The target was a SOCS box domain-containing protein from Aeromonas.

Target sequence: MLPLIFATLLLINDPKPTMEAQDICEQFVRTRIEIASFDEISALPIPQKVGEWLVEGQVKGPEGPLLFACHLDHQAERWILLNFSLWAPQPIKEV

Starting nanobody, numbered sequentially along the chain: EVQLVESGGRLVRTGGSLRLSCAASGFTSSINFMGWFRQAPGKEREVVAAIHNKIRLRWHADFVKGRFTISRDNAKNTVYLQMNSLKPEDTAVYYCAAASRFRRLEDADYWGQGTQVTVSS

Predicted structure:
Amino acid sequence: MLPLIFATLLLINDPKPTMEAQDICEQFVRTRIEIASFDEISALPIPQKVGEWLVEGQVKGPEGPLLFACHLDHQAERWILLNFSLWAPQPIKEV
Amino acid sequence: EVQLVESGGRLVRTGGSLRLSCAASGFTSSINFMGWFRQAPGKEREVVAAIHNKIRLRWHADFVKGRFTISRDNAKNTVYLQMNSLKPEDTAVYYCAAASRFRRLEDADYWGQGTQVTVSS
């Protein structure tokens, strides 16, 4: 019982790389937006792509909320930004 | 509300090819991911491929790598799954799915009704 529960807990994602990915993406967003207040952020490893992460979130920008995504690669304790996008949510519903 | 409509599923022979289409309509500008899942009878639904709407990121499960290719036509809000070298174990109902955010691939927000793909010996 205890060994199986302990082994299951050891398979949960290490929070340190998750927090590092979030921090790197936030830093990049701050270089693009004069004032950034982060509402949400999440980071997940990309399955079957060792070392690759996708970070997504929302930030309050000067002209309203913005969404962002960072595609990161974590190699040998370095984080590399592979791709980044920042965009506004659609303000008007489609008919 | 986002609506997803799949098409293209049919019966094909082993080694054959098939292209599935998924047209998205409604409030599609909020969608960050679209992808394909499949479910065979008595098995759990599994992710086949996914494509990000805003960055150049495409993902394919290892069990279809080299045989299936996901693509997107942004002008038509349509995602495709090109399926080559089909095997009997590819027989399943294929679902289009979409998500506003990448949380986990199996946590899609919107689902189509499914299209049946059957691969015969």
């Amino acid at each position: 019982m205890l060994p199986l529960i302990f082994a299951t807990l050891l398979l949960i994602n290490d929070p340190k790389p998750t927090m590092e990915a979030q921090d790197i993406c936030e830093q990049f967003v701050r270089t693009r937006i004069e004032i950034a207040s982060f509402d949400e952020i999440s980071a997940l490893p990309i399955p079957q792509k060792v070392g690759e992460w996708l970070v997504e979130g929302q930030v309050k920008g000067p002209e309203g909320p913005l969404l962002f995504a960072c595609h990161l690669d974590h190699q040998a304790e370095r984080w590399i930004l592979l791709n980044f996008s920042l965009w506004a949510p659609q303000p008007i519903k489609e008919v | 509300e986002v609506q997803l409509v799949e098409s293209g599923g049919r019966l094909v022979r082993t080694g054959g090819s098939l292209r599935l289409s998924c047209a998205a309509s409604g409030f599609t500008s909020s969608i960050n991911f679209m992808g394909w899942f499949r479910q065979a009878p008595g098995k759990e639904r599994e992710v086949v491929a996914a494509i990000h709407n805003k960055i150049r990121l495409r993902w394919h499960a290892d069990f279809v790598k080299g045989r299936f290719t996901i693509s997107r036509d942004n002008a038509k809000n349509t995602v495709y799954l090109q399926m080559n070298s089909l095997k009997p174990e590819d027989t399943a109902v294929y679902y289009c799915a979409a998500a506003s955010r990448f949380r986990r691939l199996e946590d899609a927000d919107y689902w189509g009704q499914g299209t049946q793909v059957t691969v015969s010996s």

All structures and outcomes described here were computational predictions of the binding interface, not measurements.

With the binder's arginine 56 changed to serine, the predicted complex seemed about as tightly bound as the starting design, the initial baseline. In CDR2, Arg56 had only grazed target Asn83, and serine lay just as lightly against Asn83 and His71, suggesting that the long, charged side chain contributed little. The substitution was not kept.

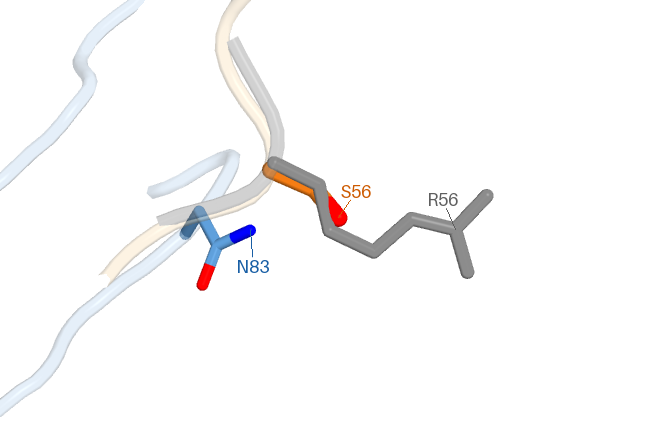
Arginine 56 to serine beside target Asn83, with the old side chain in gray, the new one in orange and target residues in blue. Dashes in these pictures mark polar contacts in a single prediction; the text follows the consensus of the predictions, so the two can differ.

Changing arginine 101 to serine and phenylalanine 102 to tyrosine, both in CDR3, reduced predicted binding. Arg101 had formed a salt bridge with target Glu40 and a hydrogen bond to Gln58, while Phe102 had rested against target Leu44, Leu54 and Glu56. The variant could not be placed reliably, and neither substitution could be blamed alone.

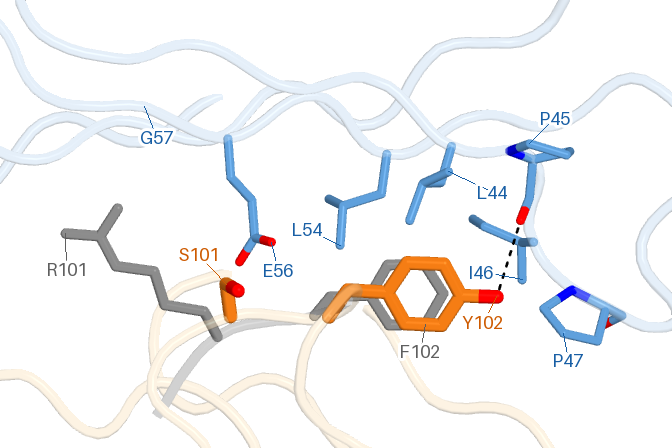
Arginine 101 to serine and phenylalanine 102 to tyrosine, near target Leu44, Leu54 and Glu56.

The substitution of histidine 52 to glutamine fell far below the baseline in predicted binding. His52, in CDR2, had formed a hydrogen bond to target Glu56. Glutamine can also donate such bonds, so the ring's shape may have mattered, although no dependable pose was available to confirm this.

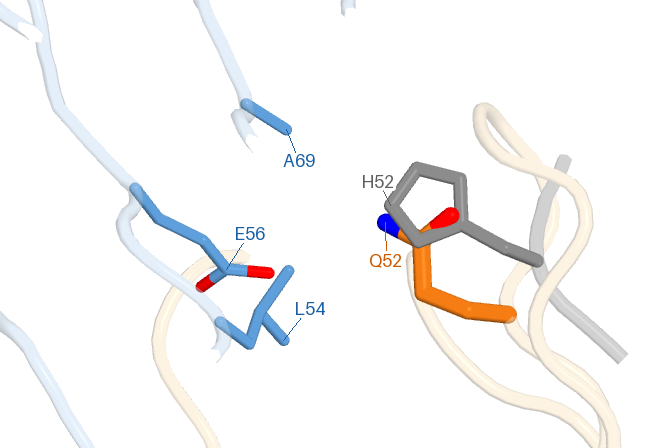
Histidine 52 to glutamine, with target Leu54, Glu56 and Ala69.

With arginine 58 changed to threonine and arginine 101 to serine, the modelled complex appeared about as firmly bound as the baseline. Thr58, in CDR2, made a backbone hydrogen bond to target Lys49, while Ser101 gave up the links to target Glu40 and Gln58. The pose shifted, and binder Asn32 and His52 lost their hydrogen bonds to target Glu56. New contacts, including binder Arg103 against target Leu44, may have compensated. The baseline was retained.

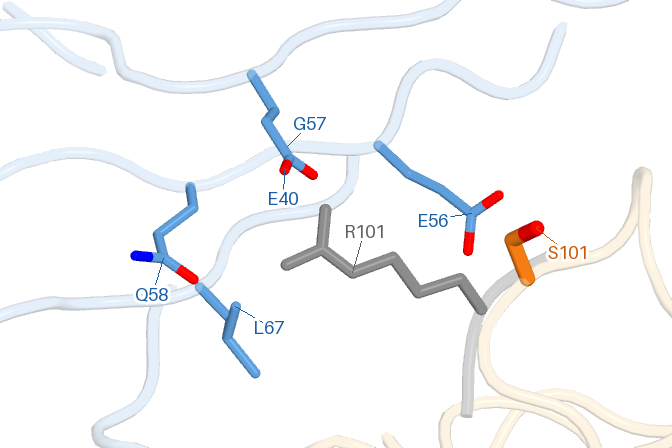
Arginine 101 to serine, with target Glu40, Glu56 and Gln58.

The effect of isoleucine 55 to arginine was to reduce predicted binding sharply. Ile55, in CDR2, had nestled against Ala69, Asn83 and Ser85 on the target's strands. The variant's position was uncertain, but a long, charged side chain was probably ill suited to a spot that accommodated a compact hydrophobic one.

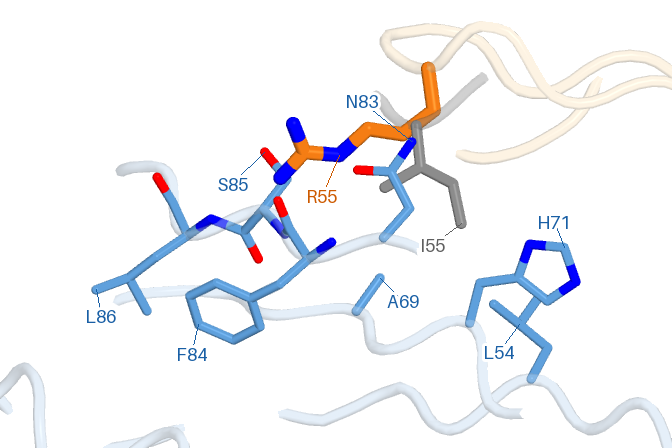
Isoleucine 55 to arginine, overlaid on the earlier design's pose, near target Ala69, Asn83 and Ser85.

Glycine 26 to alanine, in CDR1, roughly matched the baseline in computed binding. Glycine had made no stable contact, and alanine merely brushed the target's terminal Lys93, Glu94 and Val95. Binder Ser29 gained contacts with target Pro89 and Gln90, perhaps offsetting the lost hydrogen bonds from binder Asn32 and His52 to target Glu56. Glycine was kept.

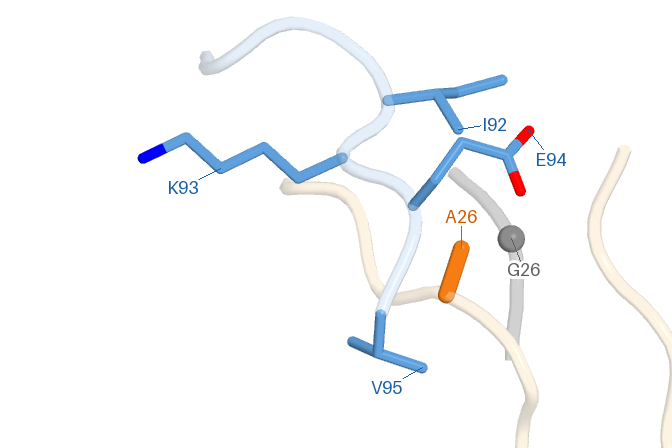
Glycine 26 to alanine, with the old binder overlaid on the new pose, near target Lys93, Glu94 and Val95.

With tryptophan 59 changed to leucine, the complex was predicted to be about as tightly bound as before. Trp59, in CDR2, had lain against target Pro47 and hydrogen-bonded to its backbone. Leucine's side chain cannot make that bond, and in a shifted pose it met target Phe6 instead, apparently an adequate hydrophobic alternative. Binder Asn32 and His52 again lost their bonds to target Glu56. The variant was not carried forward.

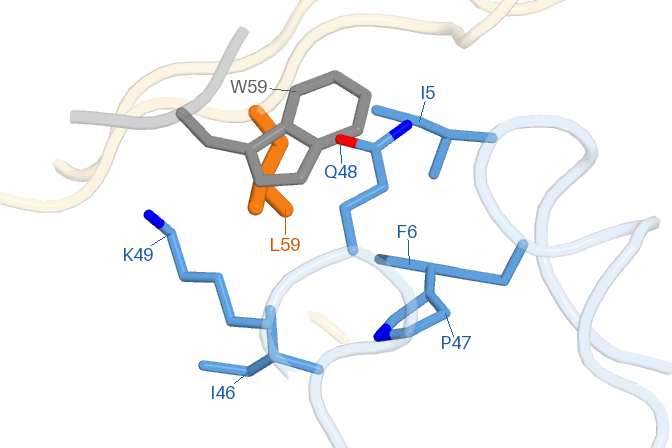
Tryptophan 59 to leucine, with target Phe6, Pro47 and Gln48.

Together, histidine 52 to arginine and isoleucine 55 to methionine greatly weakened predicted binding. Longer, more flexible side chains replaced those that had engaged target Glu56 and the patch around Ala69. Arginine might in principle have paired with the glutamate, but no credible pose emerged, and the two effects could not be separated.

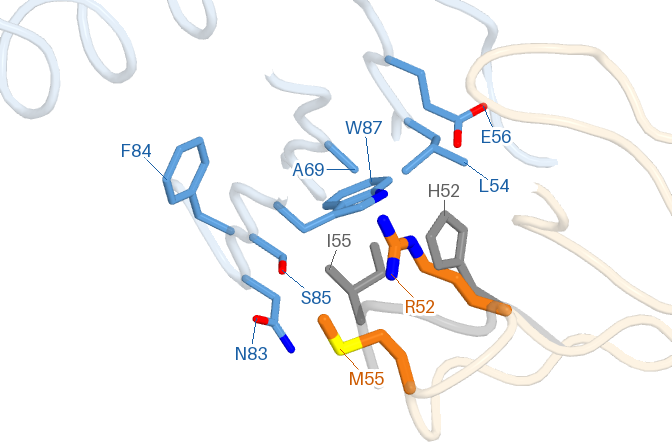
Histidine 52 to arginine and isoleucine 55 to methionine, overlaid on the earlier design's pose, near target Glu56, Ala69 and Ser85.

Lysine 54 to histidine outperformed the baseline in predicted binding. This CDR2 position stayed against target Trp87 and gained a backbone hydrogen bond to target Ser85. The flat imidazole may have fitted the tryptophan better than a flexible lysine, helping the loop settle beside the strand. This variant became the baseline.

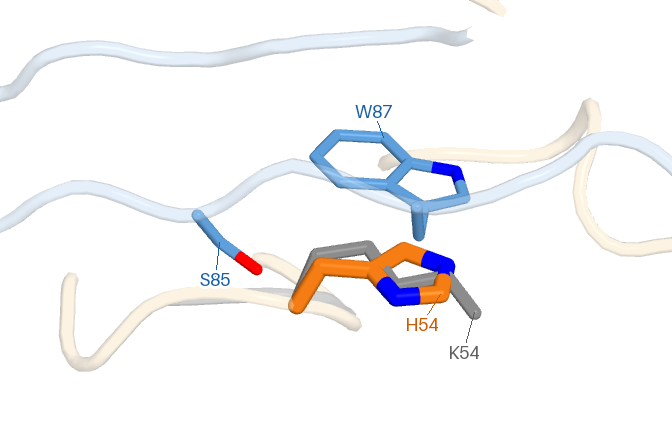
Lysine 54 to histidine, with target Ser85 and Trp87.

With isoleucine 55 changed to threonine, the modelled complex seemed more loosely bound. Isoleucine had fitted closely against target Ala69, Asn83, Phe84 and Ser85, whereas threonine scarcely reached that surface. Both side chains branch near the backbone, so the missing hydrophobic bulk was the likely cause.

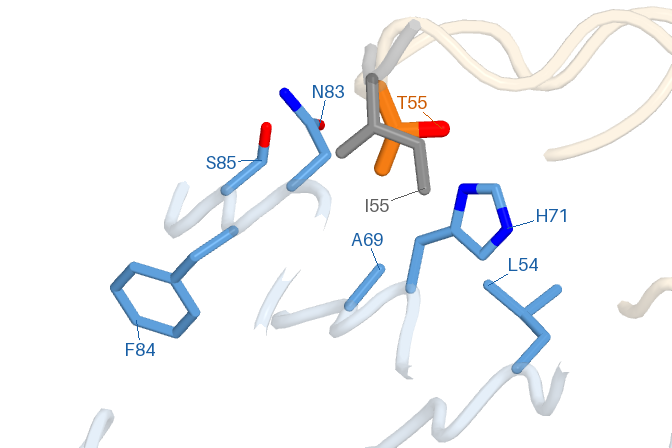
Isoleucine 55 to threonine, with target Ala69, Asn83, Phe84 and Ser85.

Changing histidine 54 to leucine cut predicted binding severely. His54 had engaged target Ser85 and Trp87, but the leucine variant had no well-defined placement. Hydrophobicity alone thus seemed insufficient beside Trp87, where histidine and lysine, both with polar groups, had fared better.

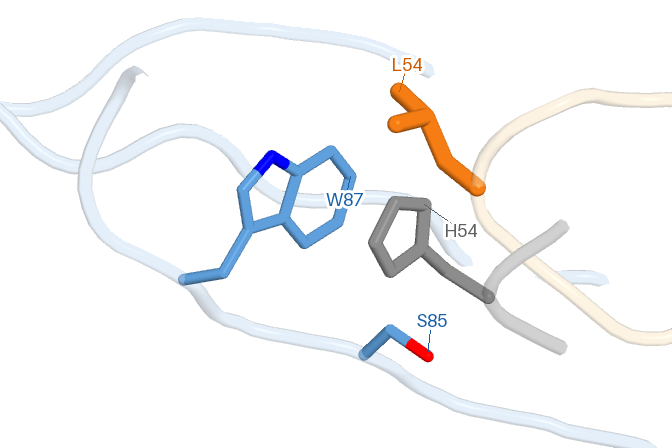
Histidine 54 to leucine, with target Ser85 and Trp87.

Phenylalanine 102 to glycine surpassed the baseline in computed binding. The ring's contact with target Glu56 disappeared, but the backbone hydrogen bond to that residue survived, and binder His54 gained a hydrogen bond to target Trp87. The backbone appeared to be the useful part of this position, and glycine may have let CDR3 sit with less strain. The substitution joined the baseline.

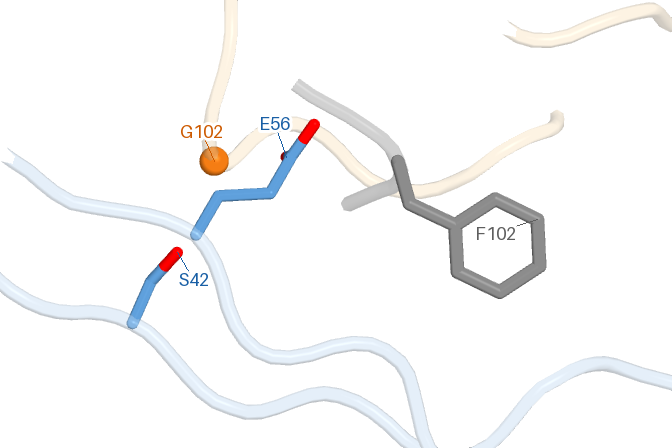
Phenylalanine 102 to glycine, with the old binder overlaid on the new pose, near target Ser42 and Glu56.

With phenylalanine 33 changed to threonine and arginine 56 to proline, the predicted complex seemed more tightly bound. In CDR1, Thr33 kept little of the former contact with target Leu54. In CDR2, Pro56 pressed against target Asn83 and Ile55 reached target His71, although binder Trp59 and Asp62 lost hydrogen bonds to target Pro47 and Gln48, respectively. Proline may have stiffened the loop in a suitable shape, but neither substitution was tested alone. Both were carried forward.

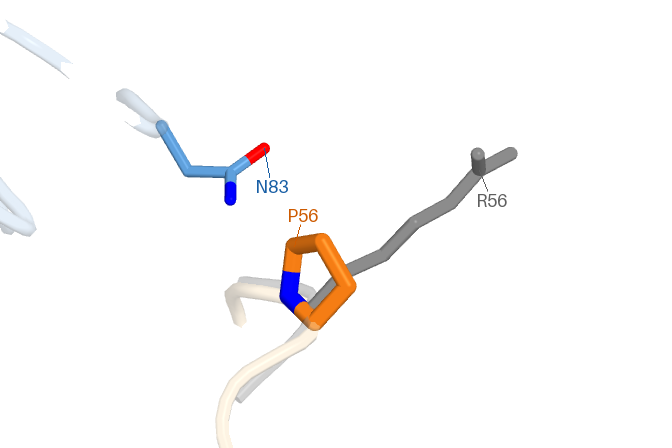
Arginine 56 to proline, with target Asn83.

Serine 29 to histidine left predicted binding essentially as it was. This CDR1 serine had skimmed target Leu67 and Gln90, and histidine made fuller contact with Gln90. Added contact with that polar loop residue apparently offered little, and serine was retained.

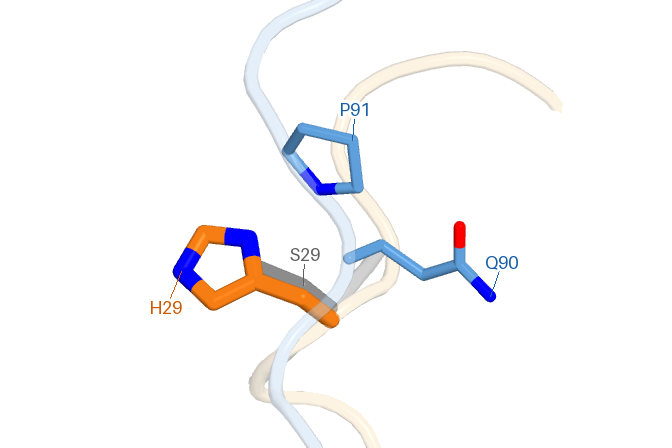
Serine 29 to histidine, with target Gln90 and Pro91.

Asparagine 32 to isoleucine, also in CDR1, greatly underperformed the baseline in modelled binding. Isoleucine still lay against target Glu56 but could not reproduce asparagine's hydrogen bond. Earlier variants had lost that bond without a net cost, so the penalty may have come from crowding a carboxylate with a nonpolar group.

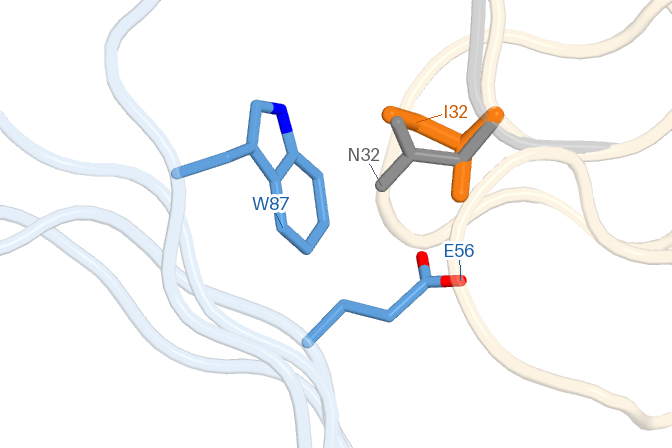
Asparagine 32 to isoleucine, with target Glu56 and Trp87.

With arginine 101 changed to serine and glycine 102 to isoleucine, the complex was predicted to be far more loosely bound. Ser101 lost the salt bridge to target Glu40 and the hydrogen bond to Gln58. Ile102 met target Leu54 but lacked the backbone bond to Glu56, and the pose shifted. Because Ser101 had been tolerated alongside Thr58, the branched isoleucine was a plausible contributor, though its effect was not isolated.

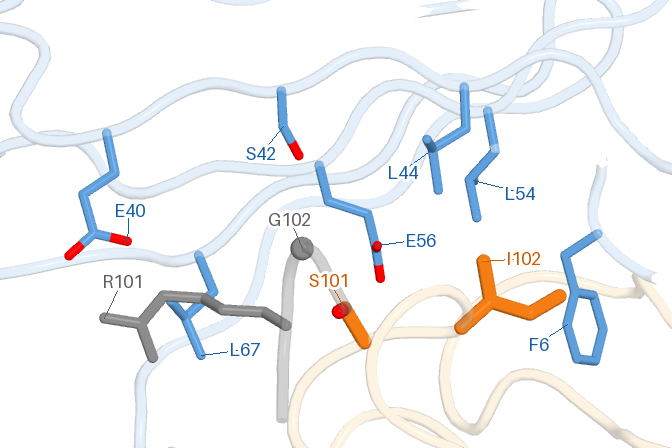
Arginine 101 to serine and glycine 102 to isoleucine, with target Glu40, Leu54 and Glu56.

The combination of isoleucine 55 to asparagine and arginine 58 to tyrosine lowered predicted binding steeply. Ile55 had covered target Ala69, His71, Phe84 and Ser85, whereas Arg58 had hardly touched target Lys49. No trustworthy pose was obtained. A polar residue at position 55 was the likelier cause, given the threonine result, but tyrosine could not be excluded.

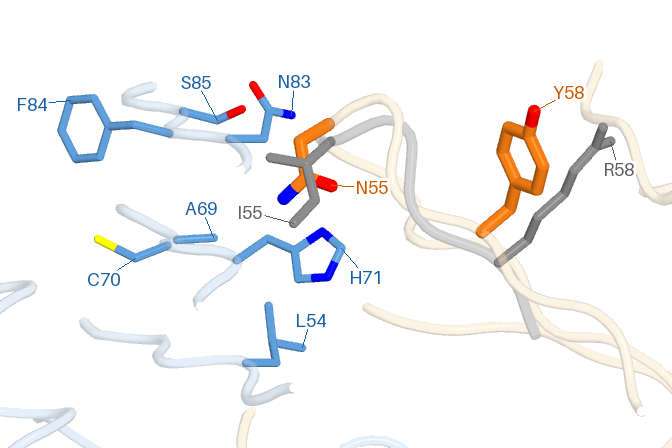
Isoleucine 55 to asparagine and arginine 58 to tyrosine, with target Ala69, His71, Phe84 and Ser85.

The pairing of histidine 54 to lysine with glycine 102 to phenylalanine fell short of the baseline in predicted binding. Lys54 kept the contacts with target Ser85 and Trp87, so the backbone bond did not require histidine. Phe102 spread onto target Glu40, Ser42, Glu56 and Gly57, while binder Arg101 lost its salt bridge to Glu40. The ring may have displaced the arginine, although either reversion could have contributed.

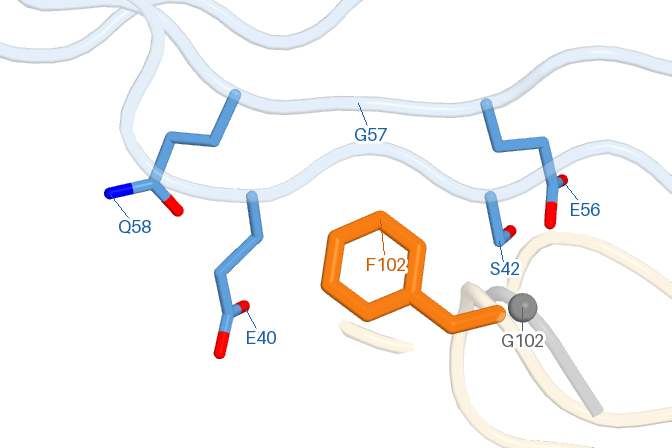
Glycine 102 to phenylalanine, with target Glu40, Ser42, Glu56 and Gly57.

The best design overall combined phenylalanine 33 to threonine, lysine 54 to histidine, arginine 56 to proline and phenylalanine 102 to glycine. Its interface was modelled with confidence, and its predicted binding was far better than that of the start.

Final sequence: EVQLVESGGRLVRTGGSLRLSCAASGFTSSINTMGWFRQAPGKEREVVAAIHNHIPLRWHADFVKGRFTISRDNAKNTVYLQMNSLKPEDTAVYYCAAASRGRRLEDADYWGQGTQVTVSS

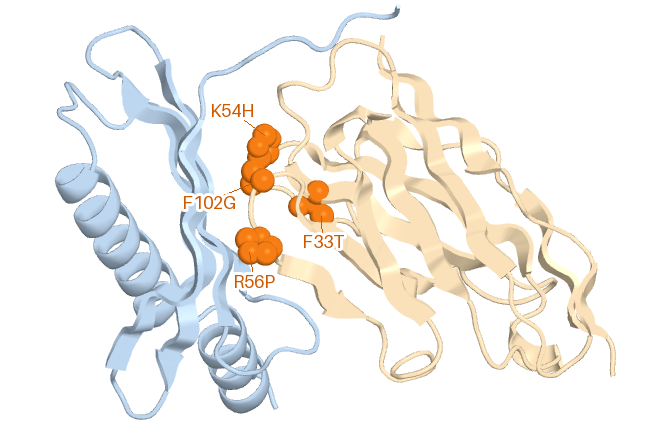
The whole final complex, with the target in pale blue, the binder in pale orange and side chains that differ from the start as orange spheres.

The predictions favored a binder that engaged two regions of the target's strands. Around target Glu56, they preferred the hydrogen-bond donors Asn32 and His52 and the backbone of Gly102, with binder Arg101 reaching target Glu40 and Gln58, although that arginine was replaceable in one combination. On the surface formed by target Ala69, His71 and Asn83 through Trp87, they preferred a hydrophobic isoleucine at binder position 55 and a polar ring, histidine, at 54. Pro56 was favored jointly with Thr33.

The binder tolerated the single substitutions tried at positions 26, 29 and 59. The predictions argued against smaller polar or long charged residues at 55, aliphatic residues at 32 or 54, replacement of His52, and bulky side chains at 102.